# Side-chain edits in a minibinder against 6-carboxy-5,6,7,8-tetrahydropterin synthase

The surface covered by this 79-residue minibinder centres on a helix of 6-carboxy-5,6,7,8-tetrahydropterin synthase from Pseudovibrio. The helix presents charged side chains along its middle and a tyrosine and leucine near its end. Around it lie an arginine-bearing loop, a loop carrying histidine and lysine, and the C-terminal tail. All structures and outcomes described here are computed predictions, plausible but untested by experiment.

Target sequence: MYSVEISNHIMIAHSLKGEVFGPASQLHGLTAHVHVAIYAEELDENGIVIDIGNALDVLAEILHPFNYKNLDDLPQFRGRNTTVDFLCSYIYQRVCDAAYLHKLGREPGELSKVRVSISENPNARASYEAPLTASEAHE

Starting binder sequence: PSPMLIEIEQLLQQLKDMVDNEADYSDFEDVVDELLELLDEYVDDAESPEDEAERTQVSAETRVQLAKYAQELYNINNR

Predicted starting complex, target first:
Amino acid sequence: MYSVEISNHIMIAHSLKGEVFGPASQLHGLTAHVHVAIYAEELDENGIVIDIGNALDVLAEILHPFNYKNLDDLPQFRGRNTTVDFLCSYIYQRVCDAAYLHKLGREPGELSKVRVSISENPNARASYEAPLTASEAHE
Amino acid sequence: PSPMLIEIEQLLQQLKDMVDNEADYSDFEDVVDELLELLDEYVDDAESPEDEAERTQVSAETRVQLAKYAQELYNINNR
């Protein structure tokens, strides 16, 4: 399977509910490095998976509402524990949404899978990976 | 019905009207972005696991309808 991977970063603050998180249960800041890999079984007529410029623009657009924000204050995350694990799945869904809105420059049915990974300082990394769908219902 | 669910239905109707009127795709995208944010809030506002499952299904069904409208309008704007 062919893939294109792009990346960007955001600076956020949040607090994580639960004693398991220890110090992270207090409001704190981090730089999140976000990686998105988009997969296809076949290259298109130009010999590419997707236009990297379009993919970078899509990722920047998805991340823009979070950058320099306290995630605890964002309405789209109200009542949600904003772990990097959860953020991976959230960003995954937004990439799928963008594909079905024709923002990636290739028909969504020609793409097979999306993987989102978030690296946080120092050595933490989480990922979410699933087939590309119009909706990812958690059945 | 939940006030958010009423707003979701109103935004879906607005998107349908925009397709019927062959609206500019960028204007359609702005309304879709508003709807997607509202879907996230709707699911996150659930009061129980059972309510969350129901709201997640509404969100998934709405995304399928968005994809259909988006395809129709995209084809119109790029024919």

The binder meets this surface with its second and third helices. Each mutant is ranked against the parent sequence, meaning the best design up to that point.

## Y to N at position 74

If Y is changed to N at position 74, binding is likely to be far poorer. In the parent, this helix 3 tyrosine rests against target H102, whereas the mutant cannot be placed reliably. The short amide probably cannot replace the broad face of the ring, and the tyrosine stays.

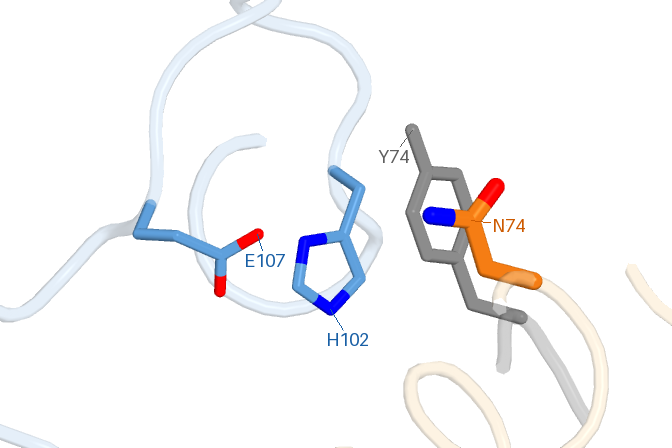
Y to N at position 74 beside target H102 and E107, with the old side chain in gray, the new one in orange and target residues in blue. These views use one predicted model apiece and draw its polar contacts as dashes; only those that persist from model to model count as bonds in the text.

## E to Q at position 29

Against the parent sequence, E to Q at position 29 is predicted to be worse. The helix 2 glutamate only grazes target L101 and K103, yet the complex becomes uncertain without it. Since glutamine is similar in size, a lost attraction to K103 is a possible cause. The edit is dropped.

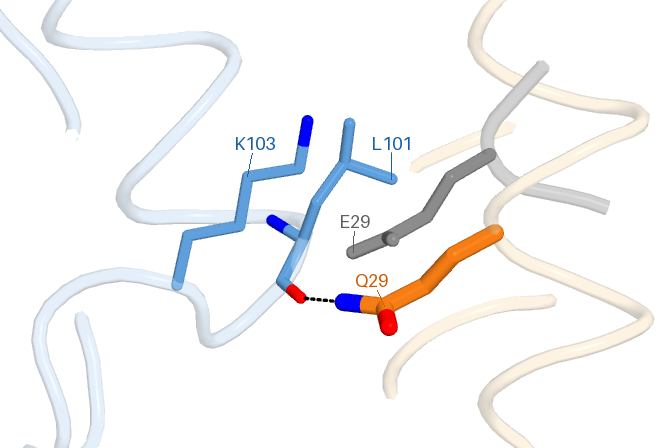
E to Q at position 29, with target L101 and K103.

## A to N at position 60 and R to K at position 63

The mutant with A to N at position 60 and R to K at position 63 is expected to bind far less tightly than the parent. Binder A60 originally touches target A137, while R63 lies against target Q93 and S135 and forms a salt bridge with D97. No dependable arrangement emerges for the mutant. Lysine may lack the reach of arginine, but the effects cannot be separated, and neither edit is kept.

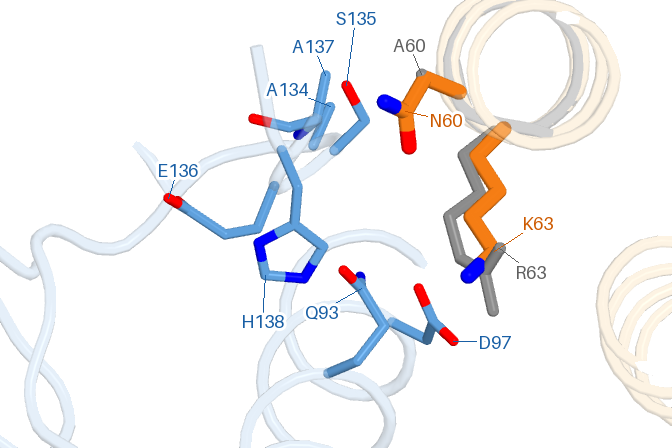
A to N at position 60 and R to K at position 63, overlaid on the parent's pose near target Q93, D97, S135 and A137.

## Y to I at position 25 and V to R at position 64

The predicted outcome of Y to I at position 25 with V to R at position 64 is a large loss. Binder Y25 had a hydrogen bond to the backbone of target L101, and binder V64 brushed target S135; the mutant's contacts are unresolved. Either the missing hydroxyl or the bulky new charge could be responsible, and both edits are discarded.

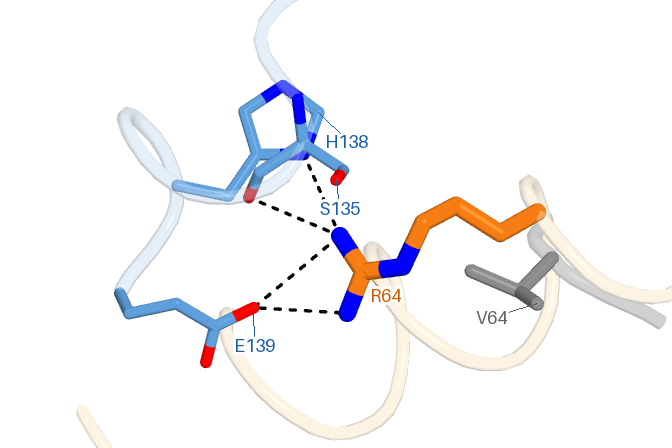
V to R at position 64, with target S135, H138 and E139.

## E to R at position 37

With E to R at position 37, the binder is predicted to bind far less avidly. The glutamate sits at the fringe of target Q76 and R94, and the mutant finds no well-defined position. Repulsion between the new arginine and target R94 is a reasonable explanation. The parent stands.

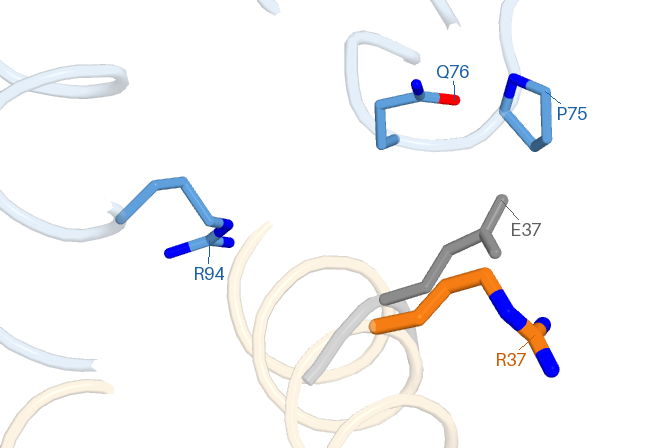
E to R at position 37, with target P75, Q76 and R94.

## Y to F at position 25

If Y is changed to F at position 25, binding is likely to be poorer. The ring now packs against target L101 but cannot hydrogen bond to its backbone, which suggests that the hydroxyl matters. New contacts from binder V64 to target A137 and from binder Q71 to target E107 do not compensate, so tyrosine is retained.

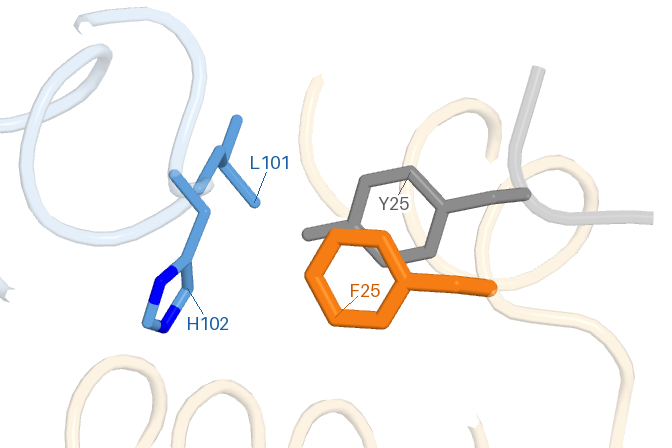
Y to F at position 25, with target L101 and H102.

## Y to S at position 74

Compared with the parent sequence, Y to S at position 74 is computed to be far worse. The ring that met target H102 is gone, and no trustworthy complex results. Serine, like asparagine, seems to offer too little packing surface, and it is not adopted.

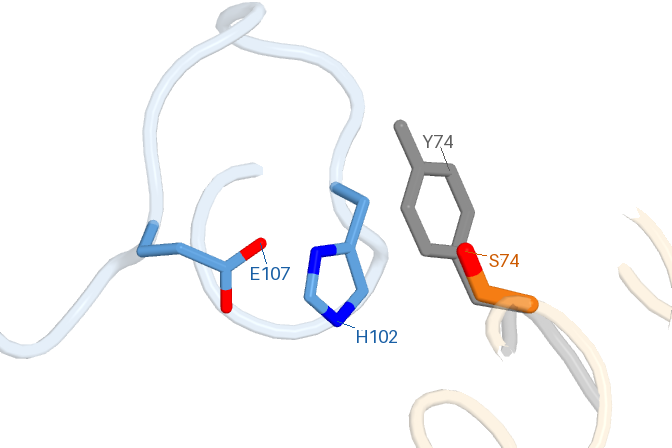
Y to S at position 74, overlaid on the parent's pose near target H102 and E107.

## A to T at position 60

The mutant with A to T at position 60 is expected to bind less tightly than the parent. Alanine sits against target A137, whereas threonine only skims target T133, although binder Q71 gains a hydrogen bond to target E107. Branching close to the backbone may suit the binder's helix or the adjacent target tail poorly. Alanine remains.

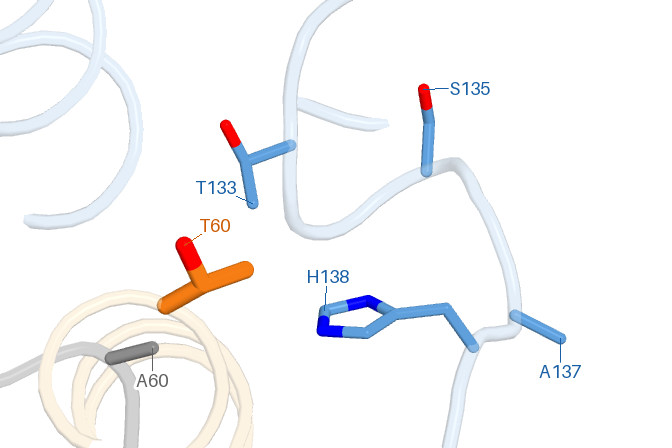
A to T at position 60, with target T133, S135, A137 and H138.

## R to E at position 63

For R to E at position 63, the predicted outcome is a large loss of engagement. The arginine pairs with target D97 despite lying near the positive target R94, and the mutant has no reliable placement. Glutamate would turn that salt bridge into a repulsion, apparently outweighing any attraction to R94. The edit is rejected.

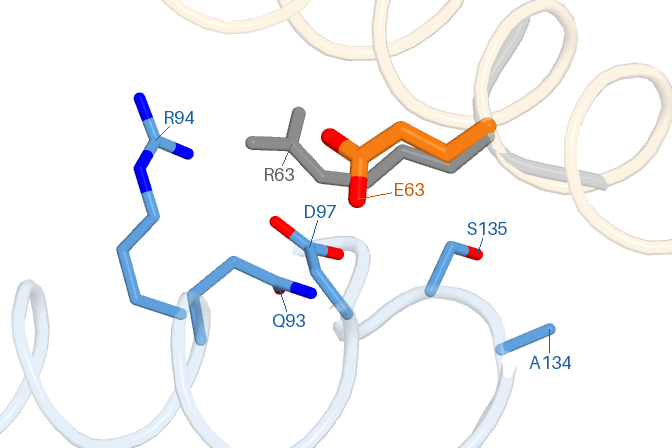
R to E at position 63, overlaid on the parent's pose near target Q93, R94 and D97.

## Q to S at position 71

With Q to S at position 71, the binder is expected to bind far less avidly. Glutamine hydrogen bonds to target H102, while the mutant's fit remains undetermined. Serine is also polar but is probably too short to span the gap, so the parent is unchanged.

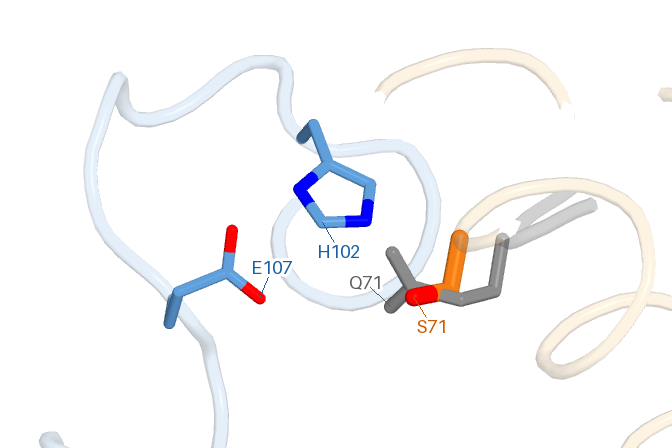
Q to S at position 71, with target H102 and E107.

## E to S at position 41 and R to K at position 63

If E to S at position 41 is combined with R to K at position 63, binding is likely to be far poorer. The glutamate had packed against target P75 and the arginine had paired with target D97; the new contacts cannot be assigned. Both mutants carrying K63 fare badly, which casts suspicion on lysine without isolating it. Neither edit goes forward.

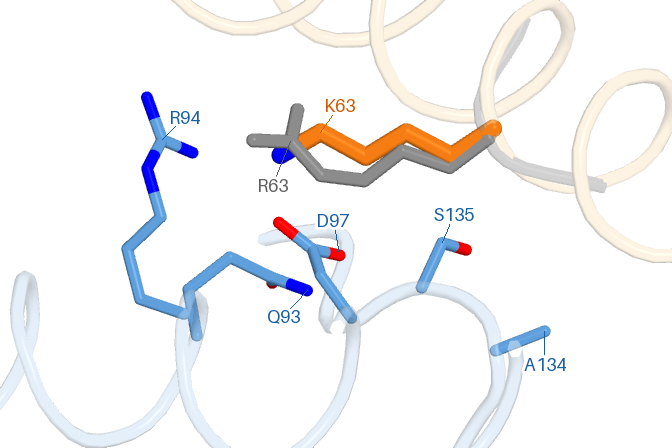
R to K at position 63, overlaid on the parent's pose near target Q93, R94 and D97.

## Y to E at position 25

Relative to the parent sequence, Y to E at position 25 is predicted to be far worse. Tyrosine's bond to the backbone of target L101 gives way to an ill-defined complex. Phenylalanine costs less here, suggesting that the ring contributes along with the hydroxyl, or that a charge is unwelcome beside leucine. Tyrosine stays.

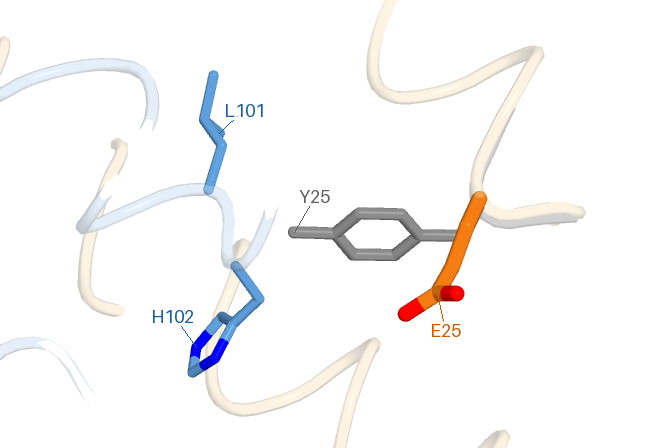
Y to E at position 25, overlaid on the parent's pose near target L101 and H102.

## E to W at position 37 and Y to S at position 74

The mutant with E to W at position 37 and Y to S at position 74 is expected to bind far less tightly. It replaces a glancing contact with target Q76 and R94 and the ring against target H102, and it cannot be positioned with confidence. Serine at 74 is already very damaging alone, so little can be inferred about tryptophan. Both edits are set aside.

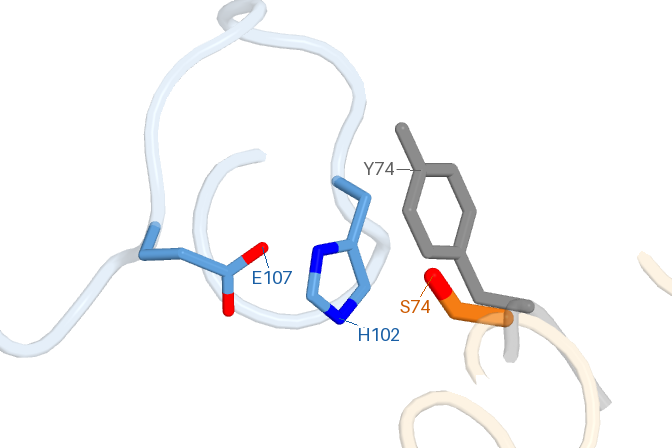
Y to S at position 74, overlaid on the parent's pose near target H102 and E107.

## L to K at position 36

The computed outcome of L to K at position 36 is a large loss. Leucine lies against target D97 and shares a backbone hydrogen bond with target R94, but the mutant yields no settled arrangement. Although lysine could in principle pair with D97, the site appears to prefer nonpolar packing, perhaps because R94 is so close. Leucine is kept.

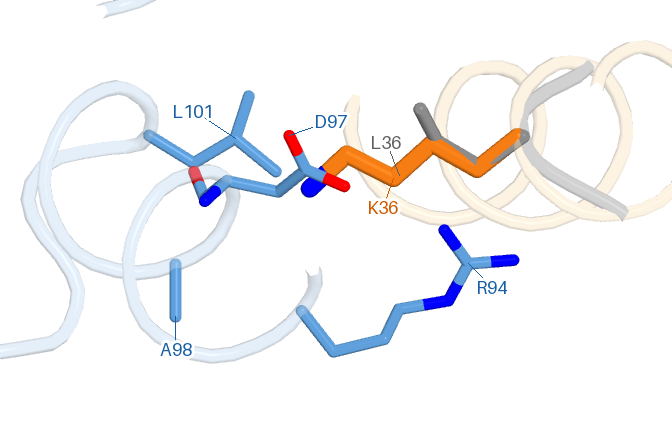
L to K at position 36, overlaid on the parent's pose near target R94, D97, A98 and L101.

## D to A at position 44

With D to A at position 44, the binder is predicted to bind far more avidly, and this mutant becomes the parent sequence. The helix 2 residue gives up a salt bridge with target R80 and packs against target Q76 and R78 instead. An exposed salt bridge is often worth little, and a small, helix-favoring alanine may let the loop settle closer. Binder Q71 also gains a hydrogen bond to target E107, but that bond appears in poorer mutants too and is unlikely to explain the gain alone.

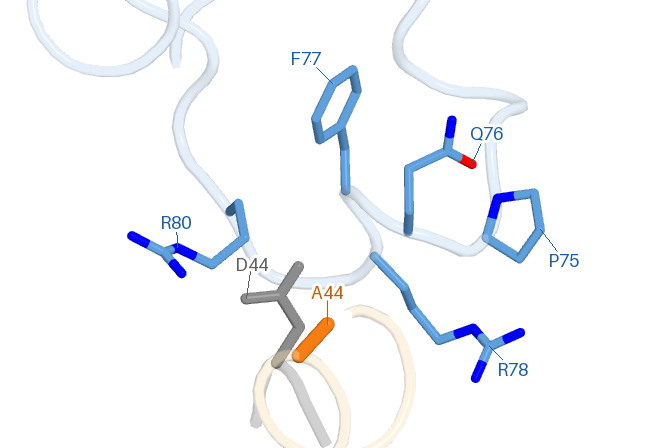
D to A at position 44, with target Q76, R78 and R80.

## E to D at position 37 and E to I at position 41

Against the new parent, E to D at position 37 with E to I at position 41 is predicted to be better. Where E37 hardly met target R94, the shorter aspartate forms a salt bridge with it. Isoleucine keeps the contact with target P75 and extends it to Q76, plausibly because a nonpolar side chain suits the proline ring. Either edit or both may account for the gain, and both are carried forward with A44.

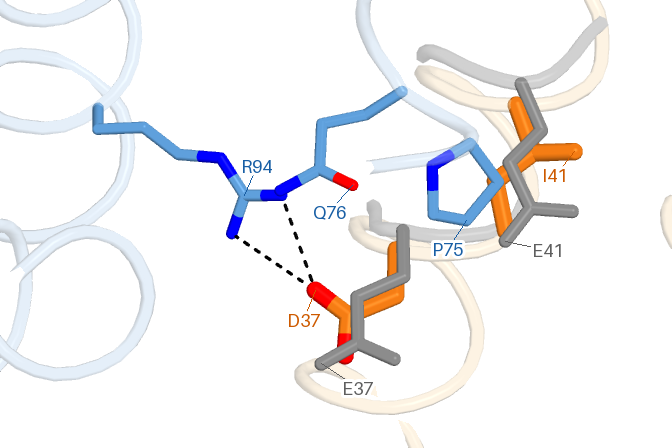
E to D at position 37 and E to I at position 41, with target P75, Q76 and R94.

## V to A at position 32

The mutant with V to A at position 32 is expected to bind more tightly than its parent. Alanine touches target L101 as valine did, and binder L66 and A70 on helix 3 now reach the same leucine. The smaller side chain seems to make room for L101 to nestle between the two helices. This edit joins the parent sequence.

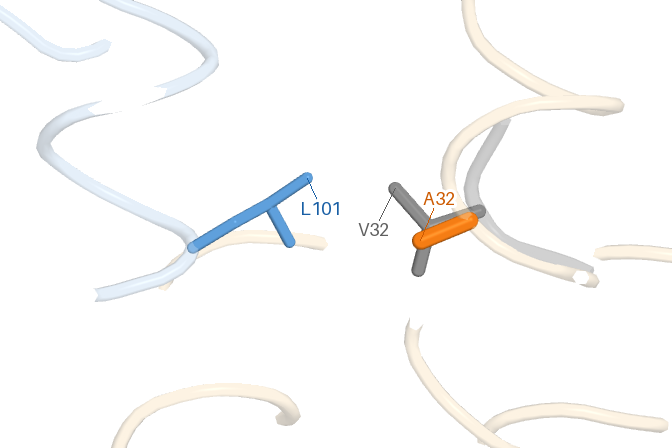
V to A at position 32, with target L101.

## E to I at position 29 and A to L at position 67

The predicted outcome of E to I at position 29 with A to L at position 67 is a large loss. Isoleucine turns a marginal contact with target L101 into packing, and leucine reaches L101 as well as alanine's partner, target Y100. However, binder A32 and L66 lose their hold on L101, and binder R63 no longer packs against target D97. The added bulk may wedge the surfaces apart, though losing the charge at 29 could also contribute. Neither edit is retained.

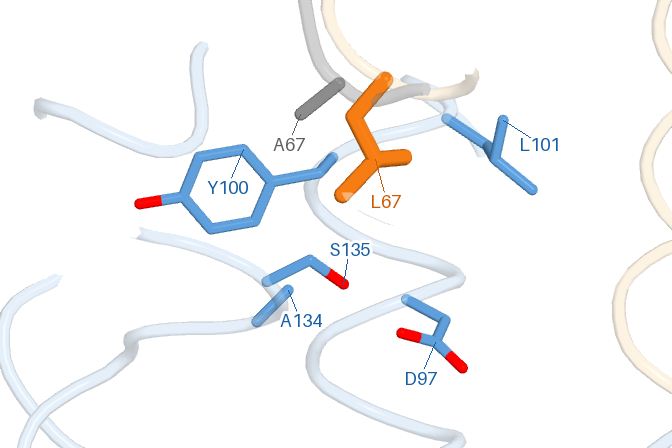
A to L at position 67, with target D97, Y100 and L101.

## Q to L at position 57 and A to H at position 60

With Q to L at position 57 and A to H at position 60, the binder is predicted to bind about as before. Neither residue at 57 makes a lasting target contact. Alanine at 60 only brushes target S135 and A137 in this parent, whereas histidine packs against S135 and hydrogen bonds to it. Binder D33 also comes near the like-charged target E61, possibly offsetting that contact. The parent is kept.

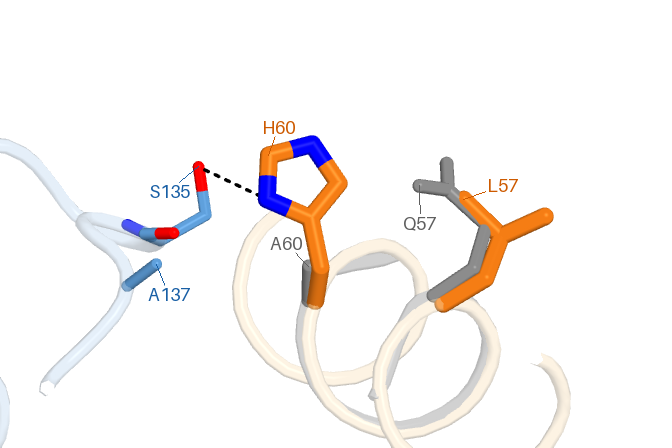
Q to L at position 57 and A to H at position 60, with target S135 and A137.

## The resulting design and the preferences of the target

The best design combines V to A at position 32, E to D at position 37, E to I at position 41 and D to A at position 44, all on helix 2. It ranks far above the start, with a confidently predicted interface.

Final binder sequence: PSPMLIEIEQLLQQLKDMVDNEADYSDFEDVADELLDLLDIYVADAESPEDEAERTQVSAETRVQLAKYAQELYNINNR

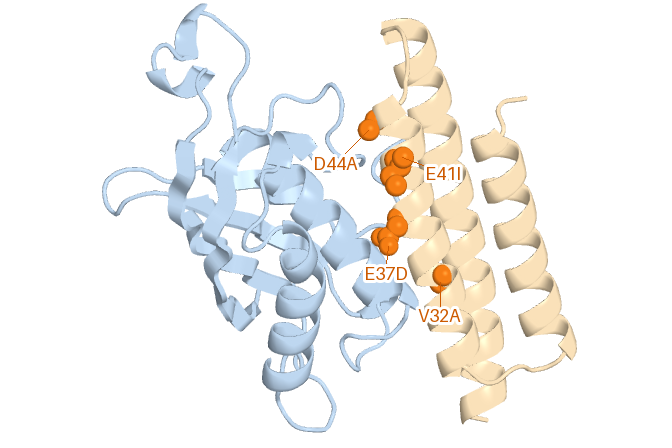
The whole final complex, with the target in pale blue, the binder in pale orange and side chains that differ from the start as orange spheres.

Around target L101 and H102, the predictions favor tyrosines at binder positions 25 and 74 and a long hydrogen-bonding side chain, glutamine, at 71. A small residue at 32 appears to let binder L66 and A70 share the packing on L101, while binder A67 rests against target Y100.

Along the charged part of the target helix, they favor arginine at 63 and leucine at 36 against target D97, with acids at 37 and 40 facing target R94. At the loop from target P75 to R80, they favor alanine at 44 and, on the evidence of a paired edit, isoleucine at 41. Binder D33, D45 and E52 form salt bridges with target K103, R78 and R80 respectively, although these binder positions, like 40, are not varied here.

The predictions argue against positive charge at binder positions 36 and 37, acids at 25 and 63, neutralizing 29, threonine at 60, and short polar replacements at 71 and 74. They also disfavor placing bulky nonpolar residues at 29 and 67 together, where the new contacts with target L101 come at the expense of existing packing.